The target is a response regulator receiver domain-containing protein from Bacillaceae.

Target sequence: MNSLTVALIEDEPSHATLMDYHLKQIGVTVHLYTSGQAYLQEMDTFSNQLVIISDQIYAEQITDFVSELEKRSSVPMLIMTTGRQERVQTTTITIEYLHKPFSIHKFRQSVSAFLDDTLITI

Starting nanobody sequence: EVQLVESGGGLVQPGGSLRLSCAASGVTISDYIMGWFRQAPGKGREFVATHISDDIDGRTNYADSVKGRFTISRDNAGNSVYLQMNSLRAEDTAVYYCLFIDLEDAENFDDYLYWGQGTQVTVSS

In silico complex, binder last:
């Protein structure tokens, strides 16, 4: 039995609840983290197919987080952003941006696109 | 216009029980995810429990810190959701907020969320 797994990094608990519900409705296992550091500490415990993160957690530090992550993983990322600054530079991690504001429908579409690619590759 | 009114908070000794109520108007709760969140003094708001409508799948979820002690339930006829809190501890002291999560599409995540005004729970000897 293969359960596709998504890491969700969100420190606002009502947004995390909304996203967790809808991710579970599309059939994935969700691991919630309230910080990028919490994810980095536990990331080897689970085989995640996607990392979803709000850039508001790491407004000045998202580049540092991606730099640390790409040393250890090539798991794709979906960054939820207000869209005002430089794109994060990486050669090893696929990054897509979801620009706020966005609907839950748009959120589900974006996640499903990554998961459909994962299912095809597997 | 959605309105949520919490009640049932108060002062209670450790080991005691309280039942919080959240009465909804302007919506029918059967179409919503219902939840309870809390905010302790000087801390951020944290998740306590959710109840997905029985018309969908009826699942409940709890924060690890309250599992086995708290129970969320609904009364669809009374358009209300409850939080039964047993074996209360000092760390449960917080303002408790009722939350409805709308399942119809909207432009922003915050537009899916309807919060009550909160009810204070204080656990003190």

Everything reported below, structures and binding outcomes alike, is computed from predicted complexes and judged at the interface; none of it is measured.

The starting nanobody serves as the first baseline, and residues are numbered sequentially along each chain. The first mutant carries a single swap in CDR3, Glu107→Asp. In the baseline, Glu107 forms a hydrogen bond to the target's Phe102, backbone to backbone, so its side chain takes no part in that bond. The Glu107→Asp mutant probably binds the target worse than the baseline. The model does not settle on a dependable position for Asp107, so its new contacts cannot be read. Both side chains are acidic and aspartate is only slightly shorter, so the contacts leave the drop unexplained. The starting design remains the baseline.

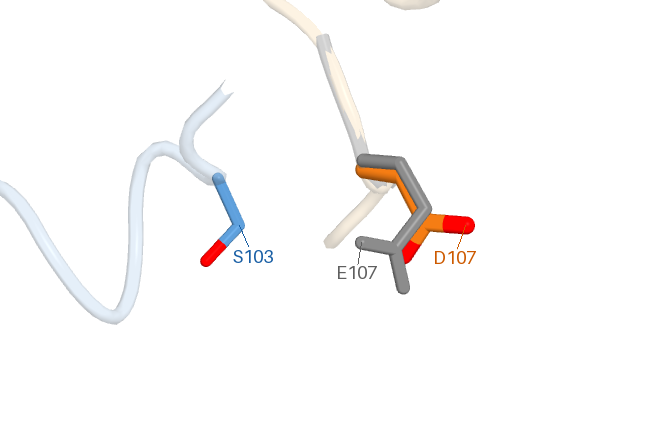
Close-up of Glu107→Asp, with the old side chain in gray, the new one in orange and the target's Ser103 in blue. Each close-up shows one of several predicted models, with close polar atoms joined by dashes; the text counts only contacts that most of the models share.

The next mutant combines Asn108→Tyr + Tyr112→Leu, both in CDR3. Asn108 rests on the target's Pro101, while Tyr112 lies against Leu18 and Ile104 and also hydrogen-bonds to the backbone of Ile104. Once the two swaps are introduced, the predicted interaction between nanobody and target persists at about the same strength. Tyr108 still covers Pro101, and Leu112 keeps both nonpolar neighbors but gives up the hydrogen bond. The binder's Asp105 now also sits against the target's Ile104 and His105. Those added contacts may offset the lost bond. The baseline does not change.

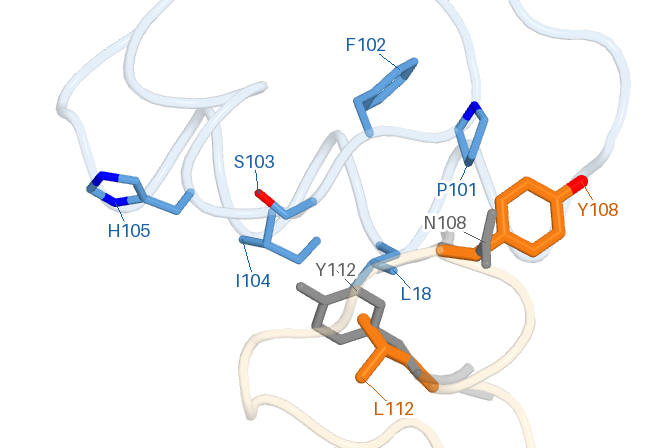
Close-up of Asn108→Tyr + Tyr112→Leu, with the target's Leu18, Pro101, Phe102, Ser103, Ile104 and His105.

The third mutant is Leu103→Met + Asp105→Gln. Leu103, in CDR3, lies on the target's Tyr21, and Asp105 only grazes Ser103, Ile104 and His105. Following this pair of swaps, the nanobody is predicted to bind the target more weakly than the baseline does. Neither new side chain is placed with confidence, so there are no contacts to compare. One plausible contribution is the loss of aspartate's negative charge beside His105, since glutamine is neutral, but the pair does not show which swap matters more. The starting design is kept.

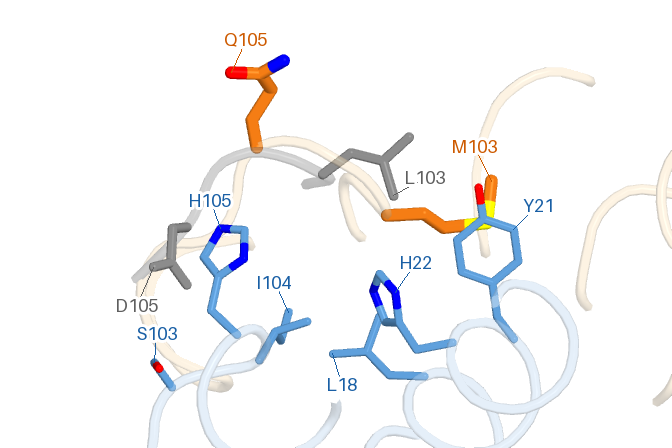
Close-up of Leu103→Met + Asp105→Gln, with the target's Leu18, Tyr21, His22, Ser103, Ile104 and His105.

The next pair is Leu99→Ile + Phe109→Val. Leu99 hardly reaches the target's Ser14. Phe109, by contrast, is the most deeply engaged residue of CDR3, lying against His15, Leu18, Met19, Phe102, Ile104 and Phe107. If we introduce both swaps, what we should expect to see is much looser binding. The model gives no reliable placement for either new residue. Valine is far smaller than phenylalanine and probably cannot fill the same space, although the Leu99 swap may contribute too. The baseline is still the starting design.

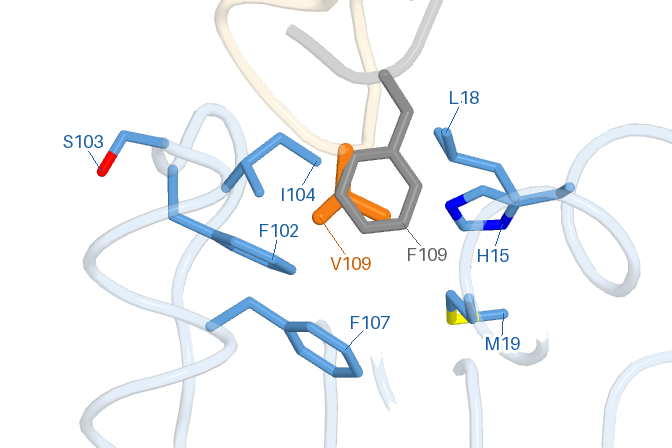
Close-up of Phe109→Val, with the target's His15, Leu18, Met19, Phe102, Ser103, Ile104 and Phe107.

The following mutant joins Glu107→Asp + Tyr112→Leu. As before, Glu107 contributes a backbone hydrogen bond to Phe102, and Tyr112 combines contact with Leu18 and Ile104 with a hydrogen bond to the backbone of Ile104. With these two swaps, the predicted hold of the nanobody on the target tightens. Asp107 merely skims Phe102 and Ser103, while Leu112 keeps its place on Leu18 and Ile104. Elsewhere, Leu99 now meets Ser14, Ile101 meets Leu18 and Asp105 meets Ile104; Phe109 loses Phe107. Leucine is nonpolar, like the two target residues it covers, which may help. Still, Glu107→Asp alone is predicted to weaken binding, and Tyr112→Leu has not been tried alone, so the gain belongs to the pair. Both swaps are carried forward into the new baseline.

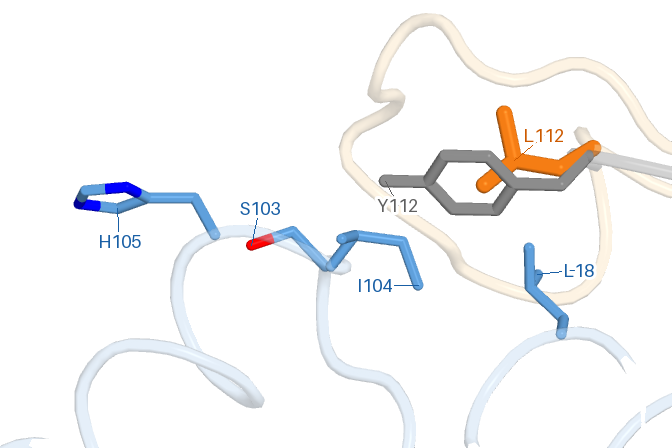
Close-up of Tyr112→Leu, with the target's Leu18, Ser103, Ile104 and His105.

On this baseline, the next mutant carries Leu99→Thr + Leu103→Lys. Leu99 rests on the target's Ser14 and Leu103 on its Tyr21. The Leu99→Thr + Leu103→Lys mutant binds the target far worse, probably. Neither replacement has a trustworthy position in the model. Both swaps put a polar side chain where a nonpolar one sat, and lysine adds a charge facing the ring of Tyr21, which likely suits this surface poorly. The two effects cannot be separated. The baseline stands.

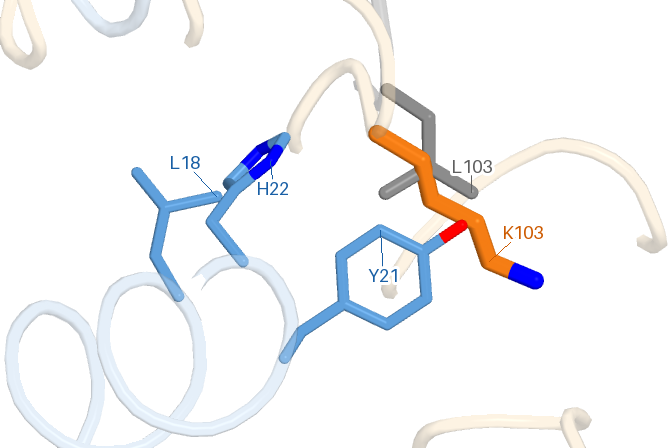
Close-up of Leu103→Lys, with the target's Leu18, Tyr21 and His22.

The next mutant is Phe109→Leu + Leu112→Pro. In the current baseline, Phe109 lies against His15, Leu18, Met19, Phe102 and Ile104 and shares a backbone-to-backbone hydrogen bond with Phe102; Leu112 covers Leu18 and Ile104. Once these swaps are introduced, the predicted interaction between nanobody and target weakens greatly. The model cannot place either new residue firmly. Proline is rigid and may force the loop out of shape, but this pair alone does not rule out a cost from position 109. Neither swap is kept.

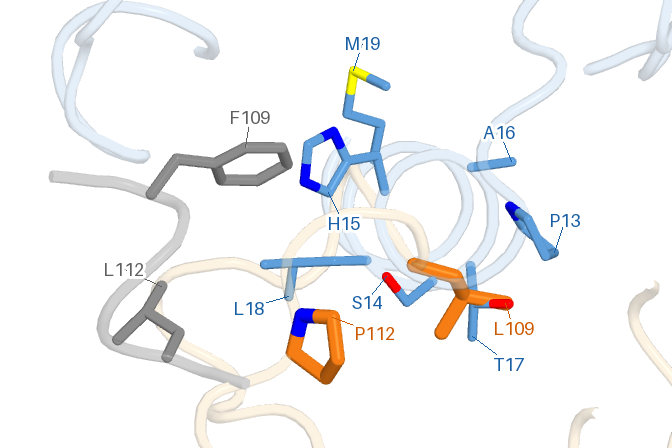
Close-up of Phe109→Leu + Leu112→Pro, the mutant laid onto the earlier design's pose, with the target's Pro13, Ser14, His15, Ala16, Thr17, Leu18 and Met19.

Next comes Leu103→Gln + Asp105→Arg. Leu103 again sits on the target's Tyr21. Asp105 is now well engaged: its side chain hydrogen-bonds to the backbone of Ile104 and His105 and also lies against Ile104. Following the two swaps, the nanobody is predicted to bind the target far more weakly. Both new side chains lack a settled position. Arginine reverses the charge of aspartate and is much larger, so it probably cannot replace those hydrogen bonds, though the loss of Leu103 may also count. The baseline is unchanged.

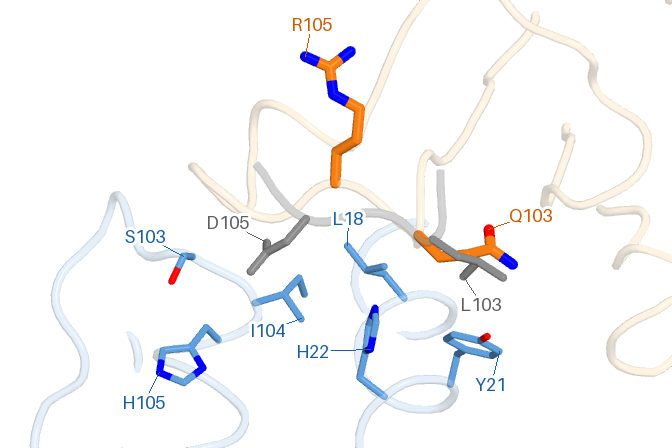
Close-up of Leu103→Gln + Asp105→Arg, with the target's Leu18, Tyr21, His22, Ser103, Ile104 and His105.

The next mutant reaches into CDR2, with Ile56→Arg + Phe109→Leu. Ile56 has only a marginal contact with the target's Tyr21, while Phe109 keeps the broad contacts and the backbone hydrogen bond described above. If we introduce this pair, what we should expect to see is tighter binding. Arg56 hydrogen-bonds to the target's Gln25. Leu109 rests on Leu18, Phe102, Ser103 and Ile104, but gives up His15, Met19 and the backbone bond to Phe102. The longer, polar arginine can reach a polar partner that isoleucine could not bond with, a likely source of the gain, though the pair is not separated. Leucine at 109 is evidently tolerated here, which makes Leu112→Pro the likelier culprit in the earlier pair. Both swaps join the baseline, alongside Asp107 and Leu112.

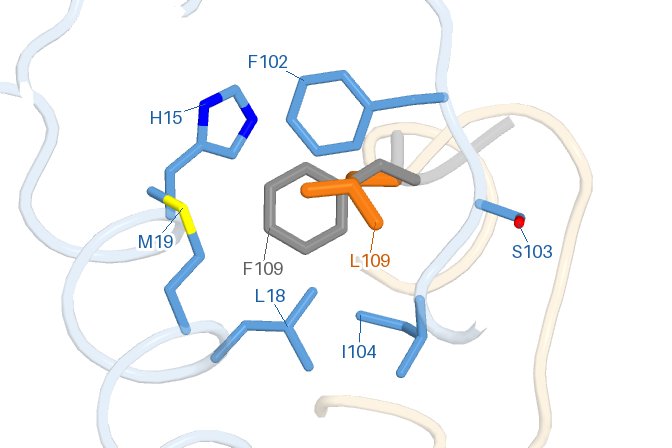
Close-up of Phe109→Leu, with the target's His15, Leu18, Met19, Phe102, Ser103 and Ile104.

The next mutant has one swap, Asn108→Leu. Asn108 lies on the target's Pro101 at the edge of CDR3. With this swap, the predicted hold of the nanobody on the target loosens. Leu108 still rests on Pro101, and the only other change is that Asp105 trades contact with Ser103 for contact with His105. These contacts do not account for the loss. Asparagine stays in the baseline.

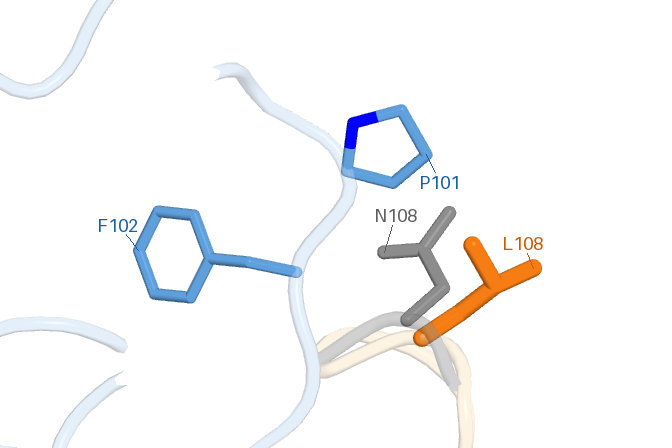
Close-up of Asn108→Leu, with the target's Pro101 and Phe102.

The next pair is Asp110→Thr + Leu112→Asn. Asp110 hydrogen-bonds to the target's His15, and Leu112 covers Leu18 and Ile104. The Asp110→Thr + Leu112→Asn mutant probably binds the target worse than the baseline. Thr110 comes near His15 without the hydrogen bond, and Asn112 keeps Leu18 but loses Ile104. Asp105 again exchanges Ser103 for His105, Asp107 gains a backbone-to-backbone hydrogen bond with Ser103, and the binder's Arg59 ends up close to the target's Lys24, a pairing of like charges. The lost contacts at 110 and 112 probably outweigh the new bond, but their shares are unknown. Neither swap is retained.

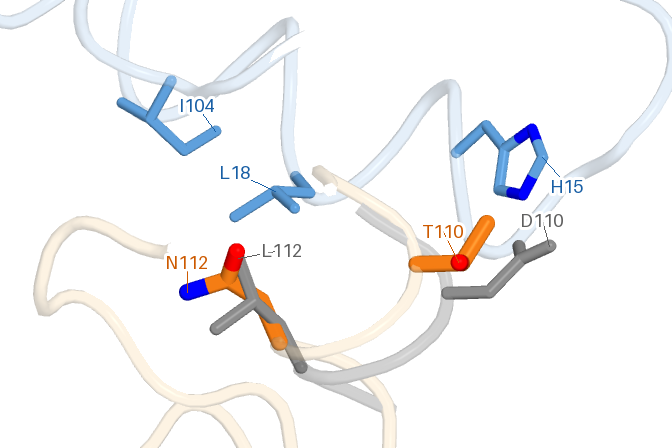
Close-up of Asp110→Thr + Leu112→Asn, with the target's His15, Leu18 and Ile104.

The next mutant is Asp102→Pro, a single swap in CDR3. Asp102 makes only slight contact with the target's Leu18. Once the swap is introduced, the predicted interaction between nanobody and target strengthens. Pro102 itself has no lasting contact with the target. Around it, Ile33 adds Thr17 and Leu113 adds His15, while Ile101 loses Thr17 and Asp105 loses Ser103. Removing a charge from beside nonpolar Leu18 may help, but the mixed contact changes explain the gain only in part. Pro102 enters the baseline, which now also holds Arg56, Asp107, Leu109 and Leu112.

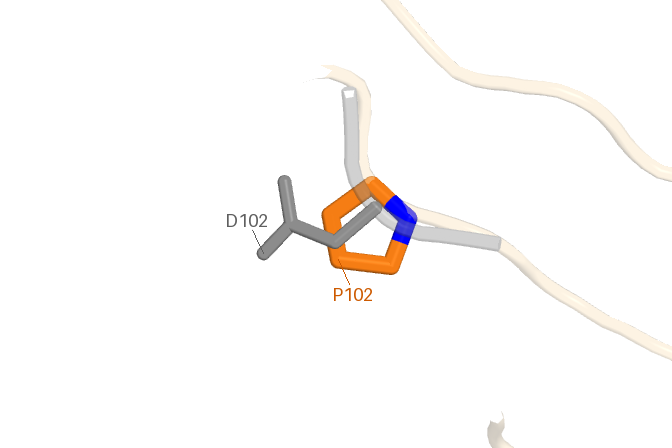
Close-up of Asp102→Pro, where no target residue is close enough to be drawn.

The next mutant carries Glu104→Asn + Ala106→Asp. Glu104 has a faint contact with the target's Ile104, and Ala106 brushes Phe102, Ser103 and Ile104. Following these swaps, the nanobody is predicted to bind the target far more weakly. Asn104 keeps no lasting contact. Asp106 hydrogen-bonds to the backbone of His105 and lies against that residue, but Asp105 loses its hydrogen bond to the backbone of Ile104 and its contact with that side chain, and Arg56 loses Gln25. A second negative charge beside Asp105 may disturb the arrangement. The baseline keeps Glu104 and Ala106.

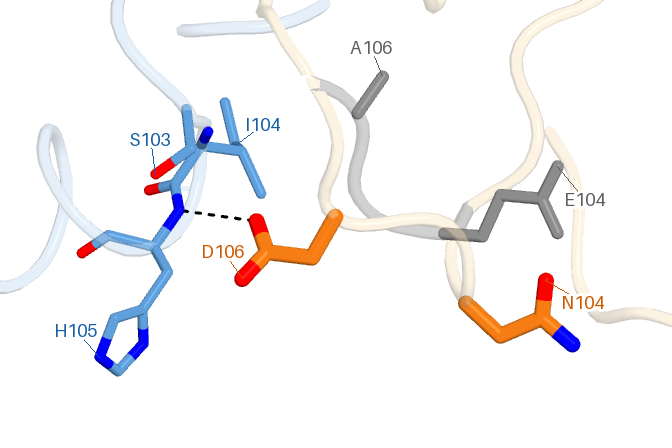
Close-up of Glu104→Asn + Ala106→Asp, with the target's Ser103, Ile104 and His105.

Now Asp105 is changed alone, as Asp105→Tyr. Its side chain hydrogen-bonds to the backbone of Ile104 and His105 and touches Ile104. If we introduce this swap, what we should expect to see is much looser binding. Tyr105 covers Leu18 and Ile104, and Ile33 and Ile101 pick up contacts with Leu18, and with Ser14 and Thr17, respectively. In exchange, Leu112 loses both Leu18 and Ile104, and Leu113 loses Ser14. The bulky tyrosine seems to take over the surface that Leu112 occupied, and aspartate's hydrogen bonds are gone. Asp105 stays.

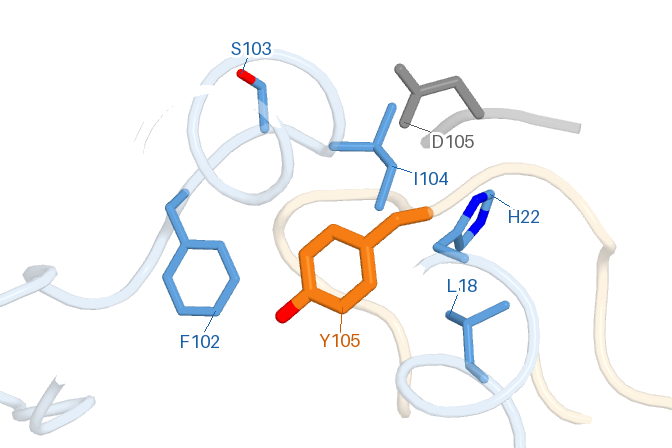
Close-up of Asp105→Tyr, the old binder laid onto the new pose, with the target's Leu18, His22, Phe102, Ser103 and Ile104.

The next mutant tests Ala106→Asp by itself. Ala106 is the small residue that skims Phe102, Ser103 and Ile104. With this swap, the predicted hold of the nanobody on the target loosens greatly. Asp106 grazes the same three residues, and the one listed loss is distant: Arg56 no longer bonds to Gln25. The added charge next to Asp105 is again a plausible cause, and here it acts without any change at 104. The baseline is untouched.

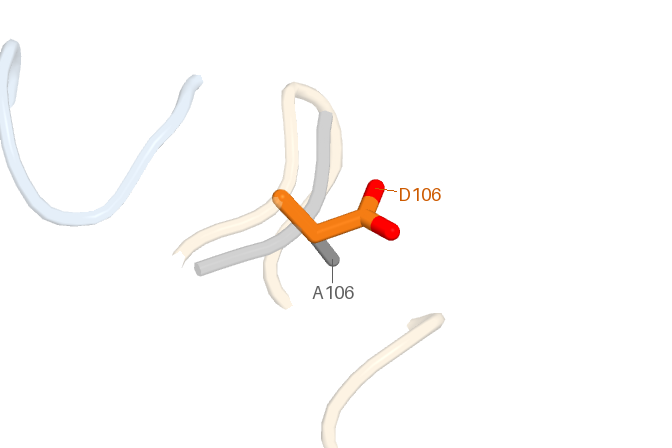
Close-up of Ala106→Asp, where no target residue is close enough to be drawn.

The next pair is Arg56→Tyr + Leu109→Ile. Arg56 hydrogen-bonds to the target's Gln25, and Leu109 rests on Leu18, Phe102, Ser103 and Ile104. The Arg56→Tyr + Leu109→Ile mutant binds the target worse, probably. Tyr56 only skirts Tyr21 and Gln25. Ile109 keeps its predecessor's contacts, adds His15 and regains a backbone-to-backbone hydrogen bond with Phe102; Asp105 gains Ser103, and Ile33 loses Thr17. Since position 109 gains contacts, the lost Arg56 bond is the likelier cause, though the pair leaves this open. Both original residues remain.

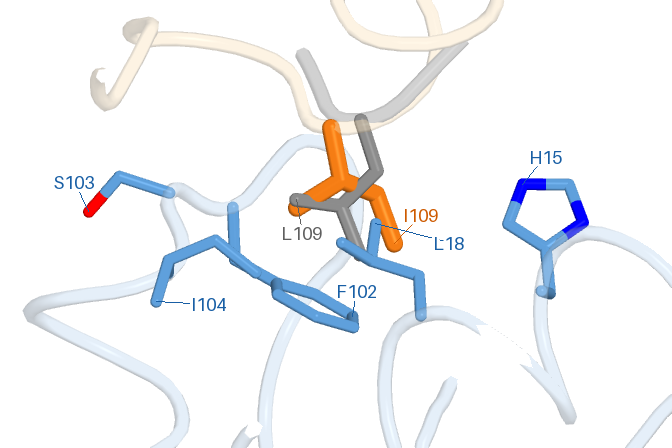
Close-up of Leu109→Ile, with the target's His15, Leu18, Phe102, Ser103 and Ile104.

The next mutant moves to CDR1 with Asp31→Lys. Asp31 has no lasting contact with the target. Once the swap is introduced, the predicted interaction persists at about the same strength. Lys31 does not make a lasting contact either, so even a reversal of charge probably matters little at this distance. The baseline keeps Asp31.

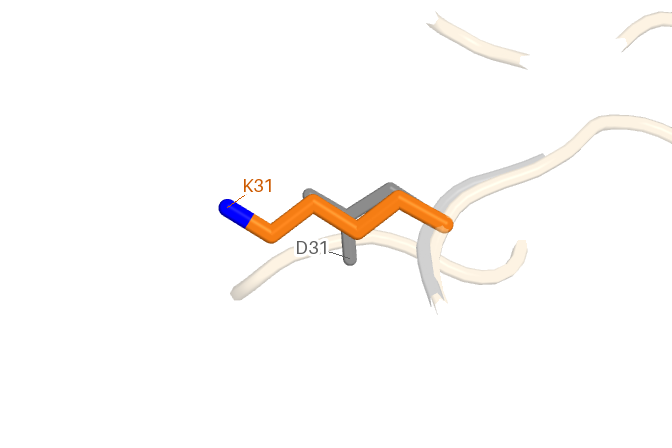
Close-up of Asp31→Lys, where no target residue is close enough to be drawn.

The last mutant is Asp105→Arg, made alone. It replaces the side chain that hydrogen-bonds to the backbone of Ile104 and His105. Following this swap, the nanobody is predicted to bind the target far more weakly. The model gives Arg105 no reliable position. The reversed charge and greater bulk probably prevent it from filling aspartate's role. The baseline therefore stands.

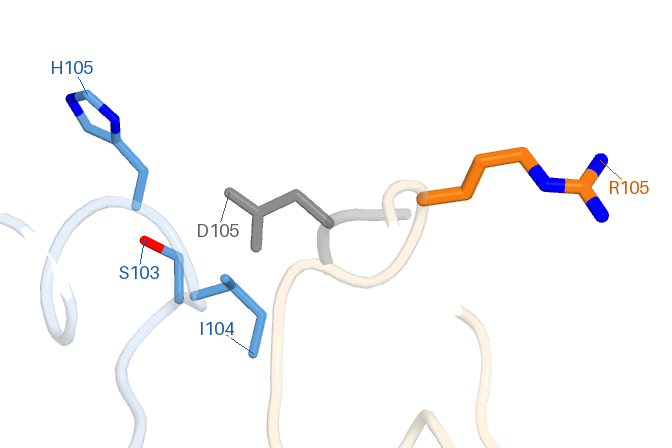
Close-up of Asp105→Arg, the mutant laid onto the earlier design's pose, with the target's Ser103, Ile104 and His105.

The best design overall is thus the one reached with Asp102→Pro. It carries Ile56→Arg, Asp102→Pro, Glu107→Asp, Phe109→Leu and Tyr112→Leu, and it is predicted to bind far better than the starting nanobody.

Final nanobody sequence: EVQLVESGGGLVQPGGSLRLSCAASGVTISDYIMGWFRQAPGKGREFVATHISDDRDGRTNYADSVKGRFTISRDNAGNSVYLQMNSLRAEDTAVYYCLFIPLEDADNLDDLLYWGQGTQVTVSS

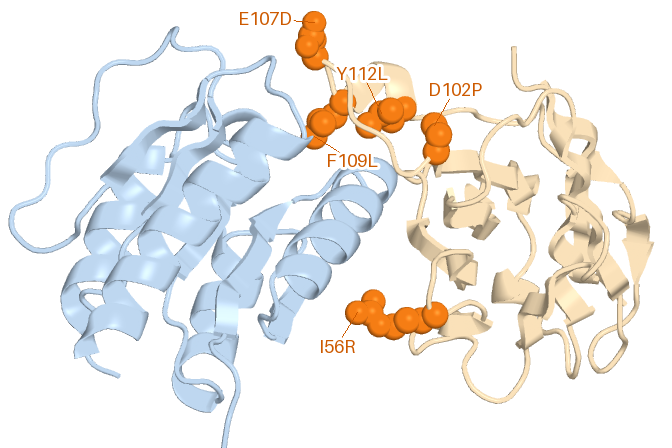
The whole final complex, with the target in pale blue, the nanobody in pale orange and the side chains that differ from the start as orange spheres.

Taken together, the predictions favor a nanobody whose CDR3 presents nonpolar side chains to the target's Leu18 and Ile104, with a few well-placed polar contacts around them. Position 105 gives the clearest lesson. It wants aspartate, whose side chain bonds to the backbone of Ile104 and His105; tyrosine and arginine are each predicted to cost a great deal on their own. Next to it, position 106 should stay small and uncharged, since aspartate there is predicted to be very harmful even alone.

Leucine suits position 112, where it covers Leu18 and Ile104; asparagine and proline both fare worse, though only in pairs. Position 109 also calls for a sizable nonpolar side chain. Phenylalanine and leucine both appear in successful designs, while valine and isoleucine occur only in weaker pairs. At 103, leucine against Tyr21 is the safe choice, as methionine, lysine and glutamine all appear in losing pairs. Leucine at 99 is likewise best kept, with the same reservation.

Among the polar positions, arginine at 56 is favored for its bond to Gln25, and aspartate at 110 for its bond to His15, although neither has been isolated. Asparagine at 108 is preferable to leucine, for reasons the contacts do not show. Aspartate at 107 is favored only together with Leu112. Proline at 102 helps without touching the target, and position 31 appears tolerant. Ile33, Phe37, Ile52, Leu113 and Trp115 complete the nonpolar contact with the target's first helical stretch, from Pro13 to Tyr21; they are never varied here, so keeping them is a precaution rather than a tested rule. What the predictions advise against most strongly is replacing Asp105 or placing a new acidic residue beside it.